A tyrosine on one of the target's helices, next to a second tyrosine, lies where two helices of the binder come together. The target is a bacterial transcriptional repressor, and the binder is a helical miniprotein of 74 residues.

Target sequence: MKSEQKPQDIEQTLISRLRDKGYKLTPQRREIIRILARDESHPGAMDILREVRKILPRISMSTVYYTLDMLKKEGFIKELEFYDTENRYDINVSDHINLVCTTCGKITDFMSDVHSFSESVEKETGFRPARMRFEYYGICRNCAGRNGR

Starting binder: NKEKEKVQKKLDKIEKKVEKNENGEFTFEEYEELLDKLFEILFEAKKRGVIDKKSLKQFKKLAQKLADKANKKQ

Co-folded model of the target and the binder:
């Protein structure tokens, strides 16, 4: 893995926070969290089901979806809503820019200083921003290189 | 086409059940069963290439509503 972020630490943090909130940590929930902590591609619920079933073949989609909904409502993950495809789930809950490849559907994070934009909005309008969602839609490096563009 | 129309009819059936139960008469397990059926419909429709944007939007709305109702039953 090229990522220096430690997925096991992210996993244990989420598990600990869930238990502190009084939720049962079932094997199903643990495995879903493990996938989310390791998947940098912002998977959808069906992607997560497919991966979890490699370990827990009988898991139901309702279990996956309810777990994702619970994690979203607790603020542990973001749900990225799209009109023309399934929703995706992002473990990075901080404000950042999402780069969405319109060819392959890959979503990657672009870490930029978006806080200065929020400060400008408040200064100029008095609106107090709480959170932000920002996507660029385009063609990722792999897809552009594959087509010679 | 006829396959996309079948998908829409299946989604409408689930939607009608959910609307009929606005006062929360279903158990948590019944909400789970409806959500599983909803995803089965989507999964098969995607596998056959017959899902369209209208059905996808309806699916997302229903899935969220079912999840919200199920959470109130916990």
């Amino acid at each position: 893995m090229k990522s220096e972020q430690k997925p096991q630490d992210i996993e244990q943090t989420l598990i600990s926070r869930l238990r502190d909130k009084g939720y049962k940590l079932t094997p199903q929930r643990r495995e879903i969290i493990r996938i989310l902590a390791r998947d940098e591609s912002h998977p959808g619920a069906m992607d997560i089901l497919r991966e979890v079933r490699k370990i827990l073949p009988r898991i139901s989609m309702s279990t996956v979806y309810y777990t994702l909904d619970m994690l979203k409502k607790e603020g542990f993950i973001k749900e990225l809503e799209f009109y023309d495809t399934e929703n995706r789930y992002d473990i990075n809950v901080s404000d950042h820019i999402n780069l969405v490849c319109t060819t392959c559907g890959k979503i990657t994070d672009f870490m930029s200083d978006v806080h200065s934009f929020s400060e400008s909005v408040e200064k100029e309008t008095g609106f107090r921003p709480a959170r932000m969602r920002f996507e660029y839609y385009g063609i990722c490096r792999n897809c552009a290189g594959r087509n010679g563009r | 086409n006829k396959e996309k129309e079948k998908v829409q009819k299946k989604l409408d059936k689930i939607e009608k059940k959910v609307e009929k139960n606005e006062n929360g008469e279903f158990t948590f397990e019944e909400y789970e069963e409806l959500l599983d059926k909803l995803f089965e419909i989507l999964f098969e429709a995607k596998k056959r290439g017959v899902i369209d944007k209208k059905s996808l939007k309806q699916f997302k709305k229903l899935a969220q509503k079912l999840a919200d109702k199920a959470n109130k039953k916990q």

Nothing here is measured: the structures are computed, and each swap's effect is inferred from how a prediction rates the interface. Every step alters the template, the best binder so far.

At the start, the binder's second helix runs along the target's M46, M61, S62, Y65 and Y66. Its third helix meets the same tyrosines, the target's charged D69, K72 and K73, and the target loop from F82 to N87.

Step 1 is F39→M, in the second helix, where the phenylalanine rests against the target's M61 and Y65. The variant is predicted to bind far worse. No reliable bound arrangement emerges, which suggests that a flexible chain, though still hydrophobic, cannot stand in for the flat ring.

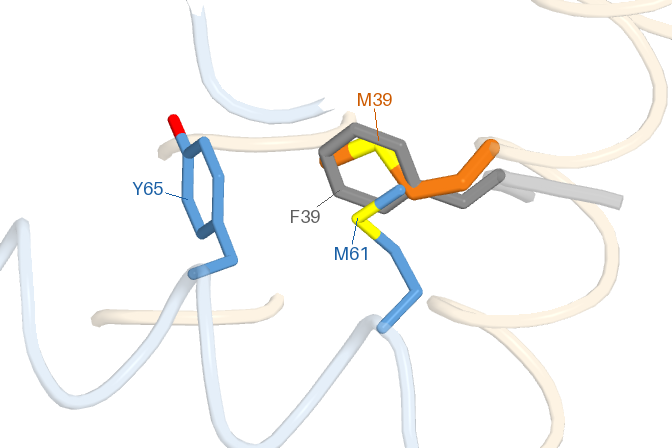
F39→M beside the target's M61 and Y65, with the old side chain gray, the new one orange and target residues blue. Only one of the repeated predictions is pictured each time, with dashes for its possible hydrogen bonds; the description keeps to bonds found in a majority of the models.

Step 2 makes K60→N in the third helix. The lysine hydrogen-bonds to the target's N87 and to the backbone of F82 and T85, and lies along E86 and N87. Predicted binding is worse. The asparagine only grazes N87 and is probably too short to reach the loop's backbone, whose carbonyls suit a lysine's charged tip.

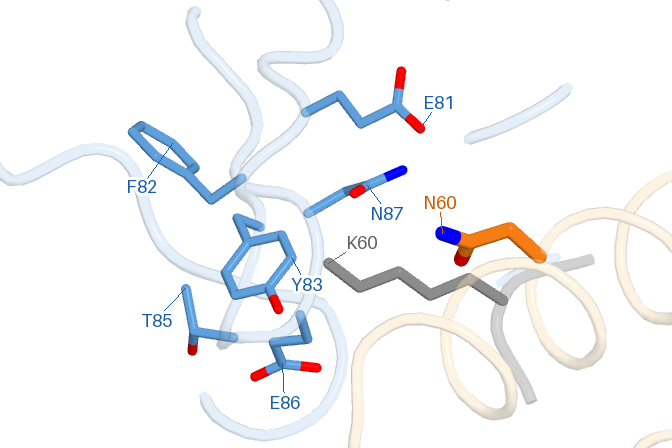
K60→N with the target's F82, T85, E86 and N87.

Step 3 pairs L42→F/K72→A, in the binder's second and third helices. Neither original residue keeps a steady contact with the target. This design is predicted to bind better and becomes the template. F42 now leans on the target's E86, while A72 stays clear. The larger ring may add buried surface, although the two swaps are not tested apart.

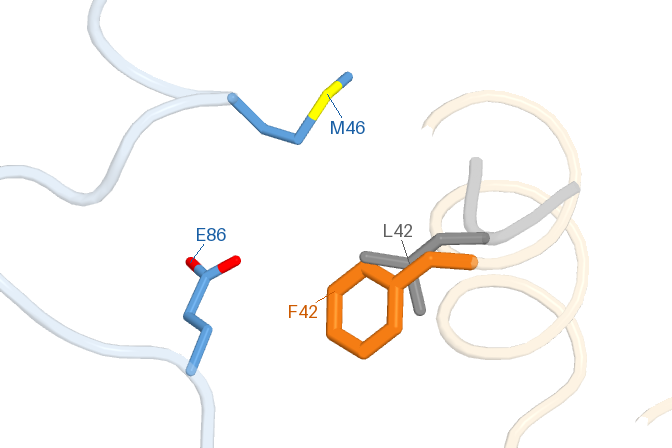
L42→F near the target's M46 and E86.

Step 4 tries K60→Q/L66→Y, changing the loop-binding lysine and a third-helix leucine that just brushes the target's Y66. The pair is predicted to bind far worse. Q60 bonds to the target's N87 but not to the loop backbone, and the binder's new tyrosine finds no lasting partner. Binder N71 gains a hydrogen bond to target D69. The lost backbone bonds are a plausible cost, as in step 2, but the tyrosine may contribute.

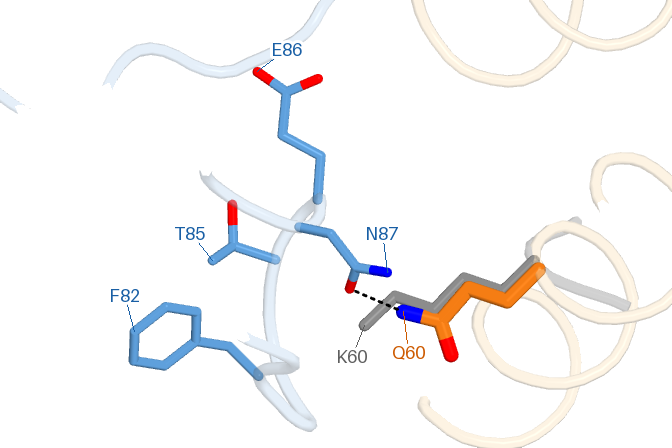
K60→Q with the target's F82, T85, E86 and N87.

Step 5, E32→R, reverses a charge in the second helix, where the glutamate lies against the target's S62 and Y66. Predicted binding is essentially unchanged, so the template stays. Arginine touches the same residues, suggesting that charge alone matters little here.

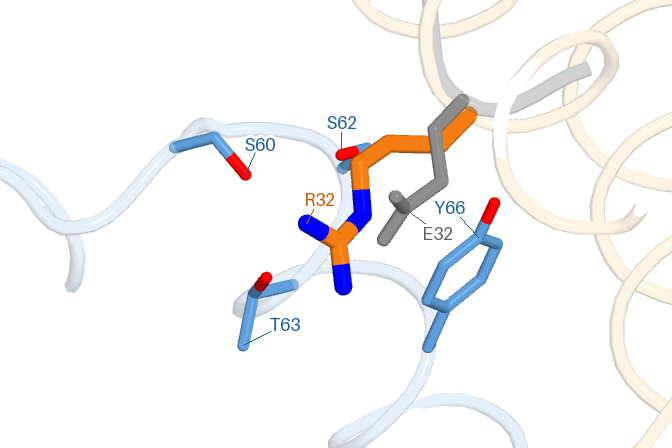
E32→R among the target's S60, S62, T63 and Y66.

Step 6 puts L56→P/A63→S into the third helix. The leucine sits against the target's D84 and T85, and the alanine against its Y65. The result is predicted to bind much worse. P56 retains only D84, while S63 adds a hydrogen bond to Y65. Among other shifts, binder K46 trades its salt bridge with target E86 for a hydrogen bond to T85. Proline may distort the helix, and burying a serine hydroxyl may carry its own cost.

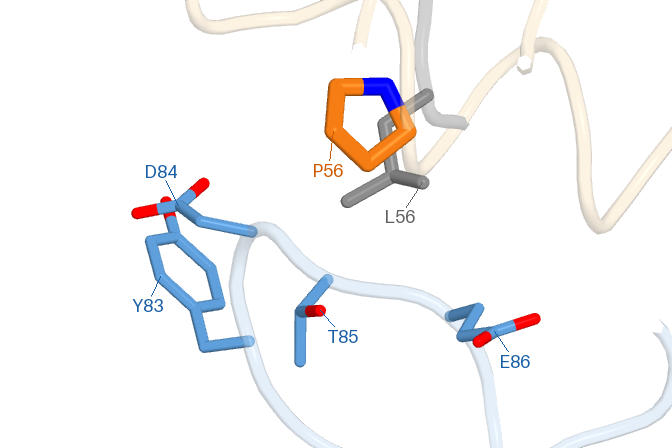
L56→P beside the target's Y83, D84, T85 and E86.

Step 7 combines F39→V/K60→I, replacing the ring on the target's M61 and Y65 and the lysine on its loop. Modelled binding is far worse, and the binder cannot be placed with confidence. Valine probably covers too little of the ring's site, and an isoleucine side chain cannot make hydrogen bonds. Their shares of the loss are unknown.

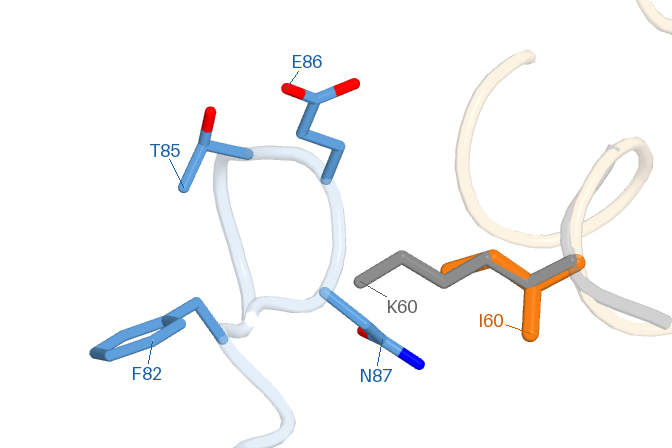
K60→I, overlaid on the template's pose, with the target's F82, T85, E86 and N87.

Step 8 is F28→V/F39→M. Both rings belong to the second helix, F28 touching the target's Y66 and F39 its M61 and Y65. This variant is predicted to bind far worse. V28 loses contact, whereas M39 still reaches both partners. The methionine swap was costly alone in step 1, so touching the same residues apparently does not mean fitting them equally well.

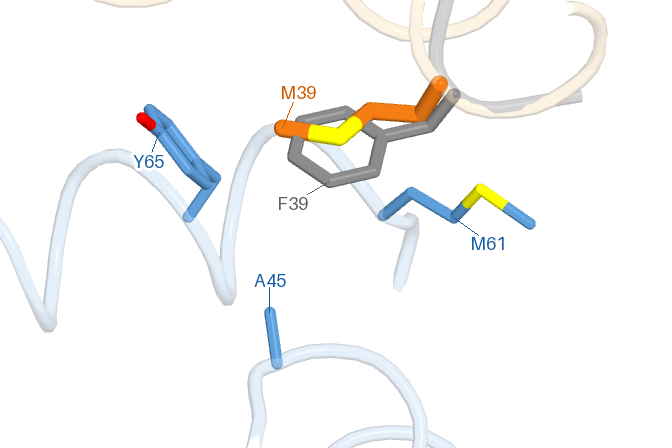
F39→M with the target's A45, M61 and Y65.

In step 9, F39→M/Q64→M, the same swap over the target's M61 and Y65 accompanies one in the third helix, where glutamine hydrogen-bonds to the target's D69 and K72. The prediction is for much worse binding, with no dependable pose. Methionine cannot replace those polar bonds, but losing F39 could be explanation enough.

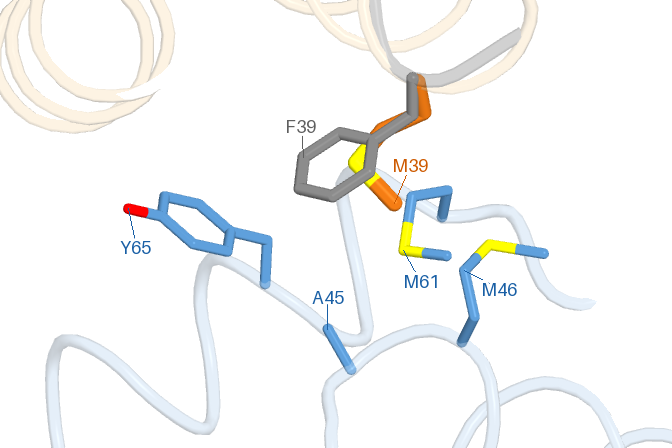
F39→M, overlaid on the template's pose, with the target's A45, M46, M61 and Y65.

Step 10 introduces L35→K in the second helix, where leucine nestles against the target's S62 and Y65. The design is predicted to bind far worse, and its position on the target becomes uncertain. The likely cause is a charge forced into a sheltered spot with no acidic partner.

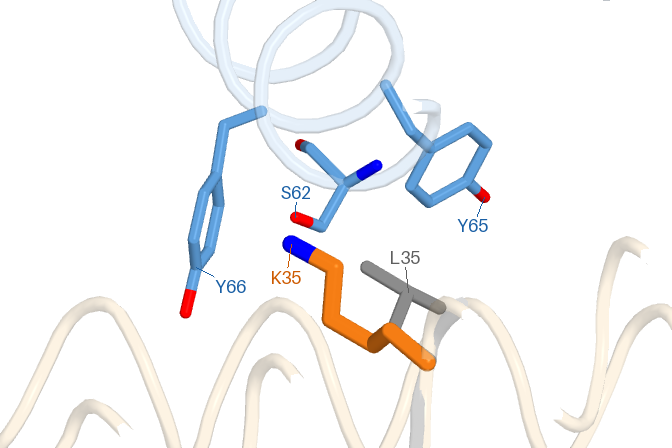
L35→K, overlaid on the template's pose, with the target's S62, Y65 and Y66.

Step 11, F28→Y/L56→F, enlarges the side chain on the target's Y66 and the one on its D84 and T85. Together the swaps are predicted to make binding worse. Both new residues keep those partners, and binder Y31 and N71 gain hydrogen bonds, but K60 no longer lies against target N87. A bulkier residue at 56 might disturb the nearby lysine, though the contacts give no clear explanation.

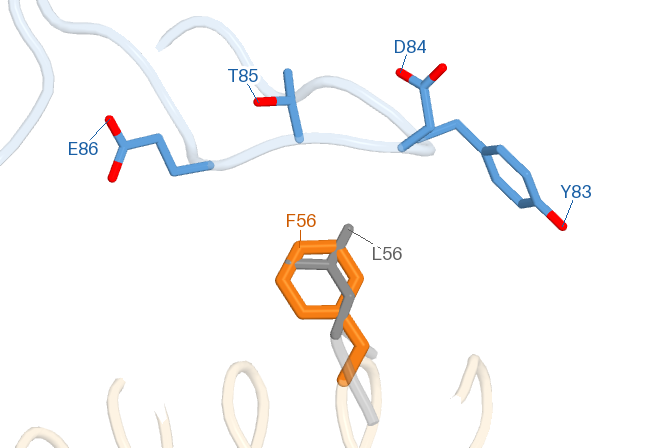
L56→F beside the target's Y83, D84, T85 and E86.

Step 12 returns to the glutamate on the target's S62 and Y66, with E32→K. The variant is predicted to bind better, and the swap joins the template. K32 keeps both contacts and adds a hydrogen bond to target T63, while binder N71 gains bonds to target D69 and the backbone of Y66. Since arginine brought the same charge without a gain, lysine's shape and reach probably make the difference.

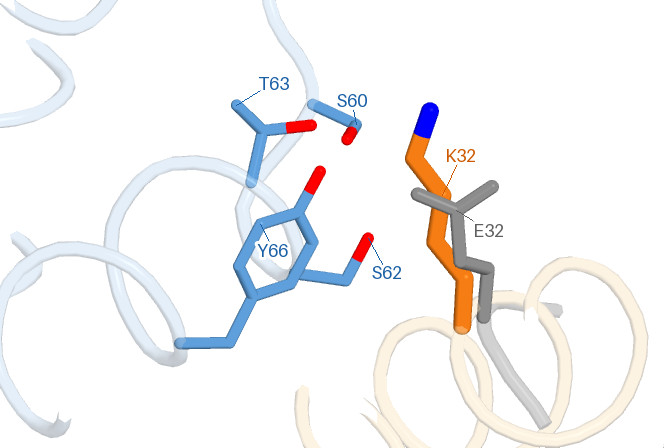
E32→K among the target's S60, S62, T63 and Y66.

Step 13 makes L38→A/A70→I, in the second and third helices, at positions with no steady hold on the target. Predicted binding is better, and both swaps are carried forward. I70 now meets the target's Y66, A38 remains out of contact, and binder K32 eases off target S62. Hydrophobic cover for the tyrosine ring is the likeliest benefit, but an indirect effect of A38 cannot be excluded.

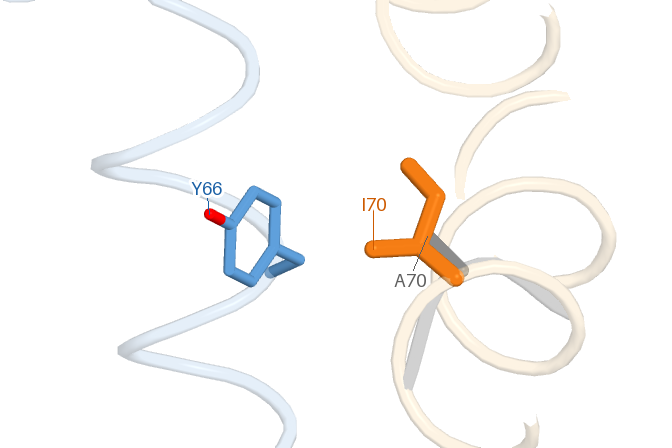
A70→I next to the target's Y66.

Step 14 tries K4→E/K53→P. K4, in the first helix, makes no lasting target contact, and K53, in the third, rests on the target's Y83. The design is predicted to bind about as well as the template and is not kept. Neither new residue engages the target, so the Y83 contact seems dispensable.

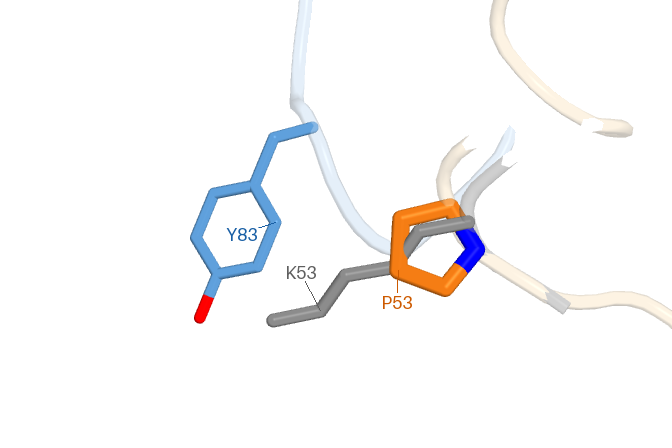
K53→P next to the target's Y83.

Step 15 is F28→I/K53→R, at residues touching the target's Y66 and Y83 respectively. Predicted binding hardly moves, and the template stands. I28 loses contact, R53 adds a hydrogen bond to Y83, and binder K32 shifts its bond from target T63 to Y66. Gains and losses may cancel, or F28 may matter little with I70 also covering that tyrosine.

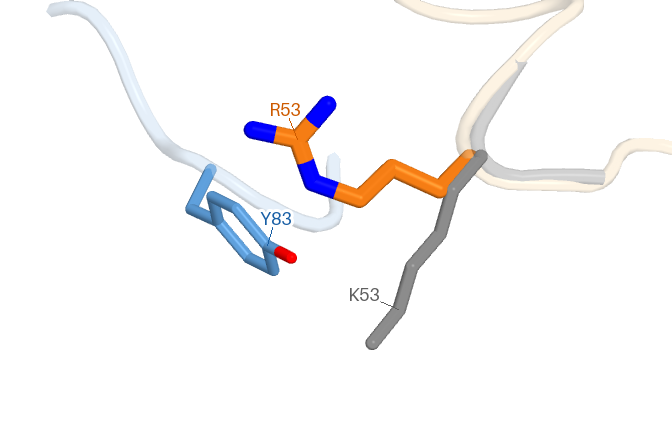
K53→R next to the target's Y83.

Step 16, F43→Y, adds a hydroxyl to a second-helix ring lying on the target's M46 and M61. The variant is predicted to bind much the same and is not adopted. Y43 keeps both methionines and hydrogen-bonds to target E86, which binder F42 also touches again. The new bond may only repay the cost of taking water away from those polar groups.

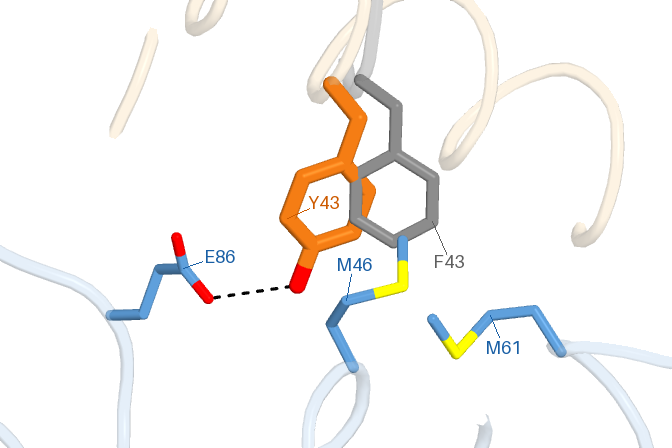
F43→Y with the target's M46, M61 and E86.

The best design overall is the template from step 13. It carries E32→K/L38→A/L42→F/A70→I/K72→A and is predicted to bind far better than the start, with a confidently modelled interface.

Final binder: NKEKEKVQKKLDKIEKKVEKNENGEFTFEEYKELLDKAFEIFFEAKKRGVIDKKSLKQFKKLAQKLADKINAKQ

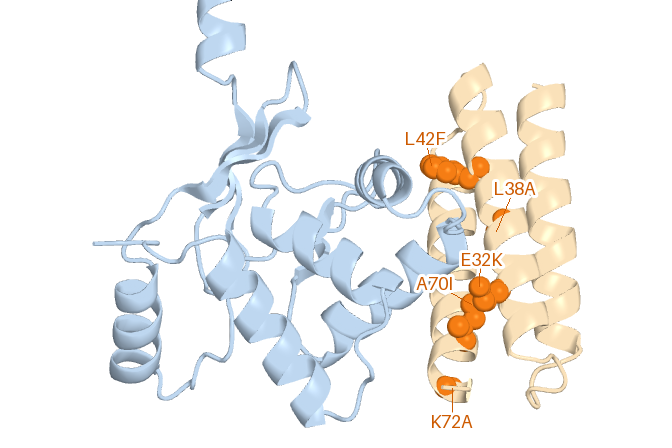
The final complex, with the target pale blue, the binder pale orange and side chains that differ from the start as orange spheres.

The predictions favor a binder that covers the target's M61, S62 and Y65 with well-fitted hydrophobic side chains, leucine at 35 and phenylalanine at 39, and reaches the backbone of the F82 to N87 loop with lysine at 60. Single swaps support all three positions. Around them, binder D36 bonds to target S62, Q64 and N71 bond to target D69, and small alanines at 63 and 67 fit against target Y65, though none of these is tested alone.

Predicted gains come at the rim. Lysine at 32 helps where arginine does not. Isoleucine at 70 and phenylalanine at 42 each arrive with a second swap, and F42 has no steady contact in the final model, so their credit is less certain. Position 53 appears tolerant, and 43 accepts phenylalanine or tyrosine.

The predictions disfavor lysine at 35, loss of the ring at 39 and shorter, uncharged residues at 60. Leucine is also the safer choice at 56, although its replacements are only seen in pairs. An extra hydrogen bond at the edge does not by itself promise better predicted binding.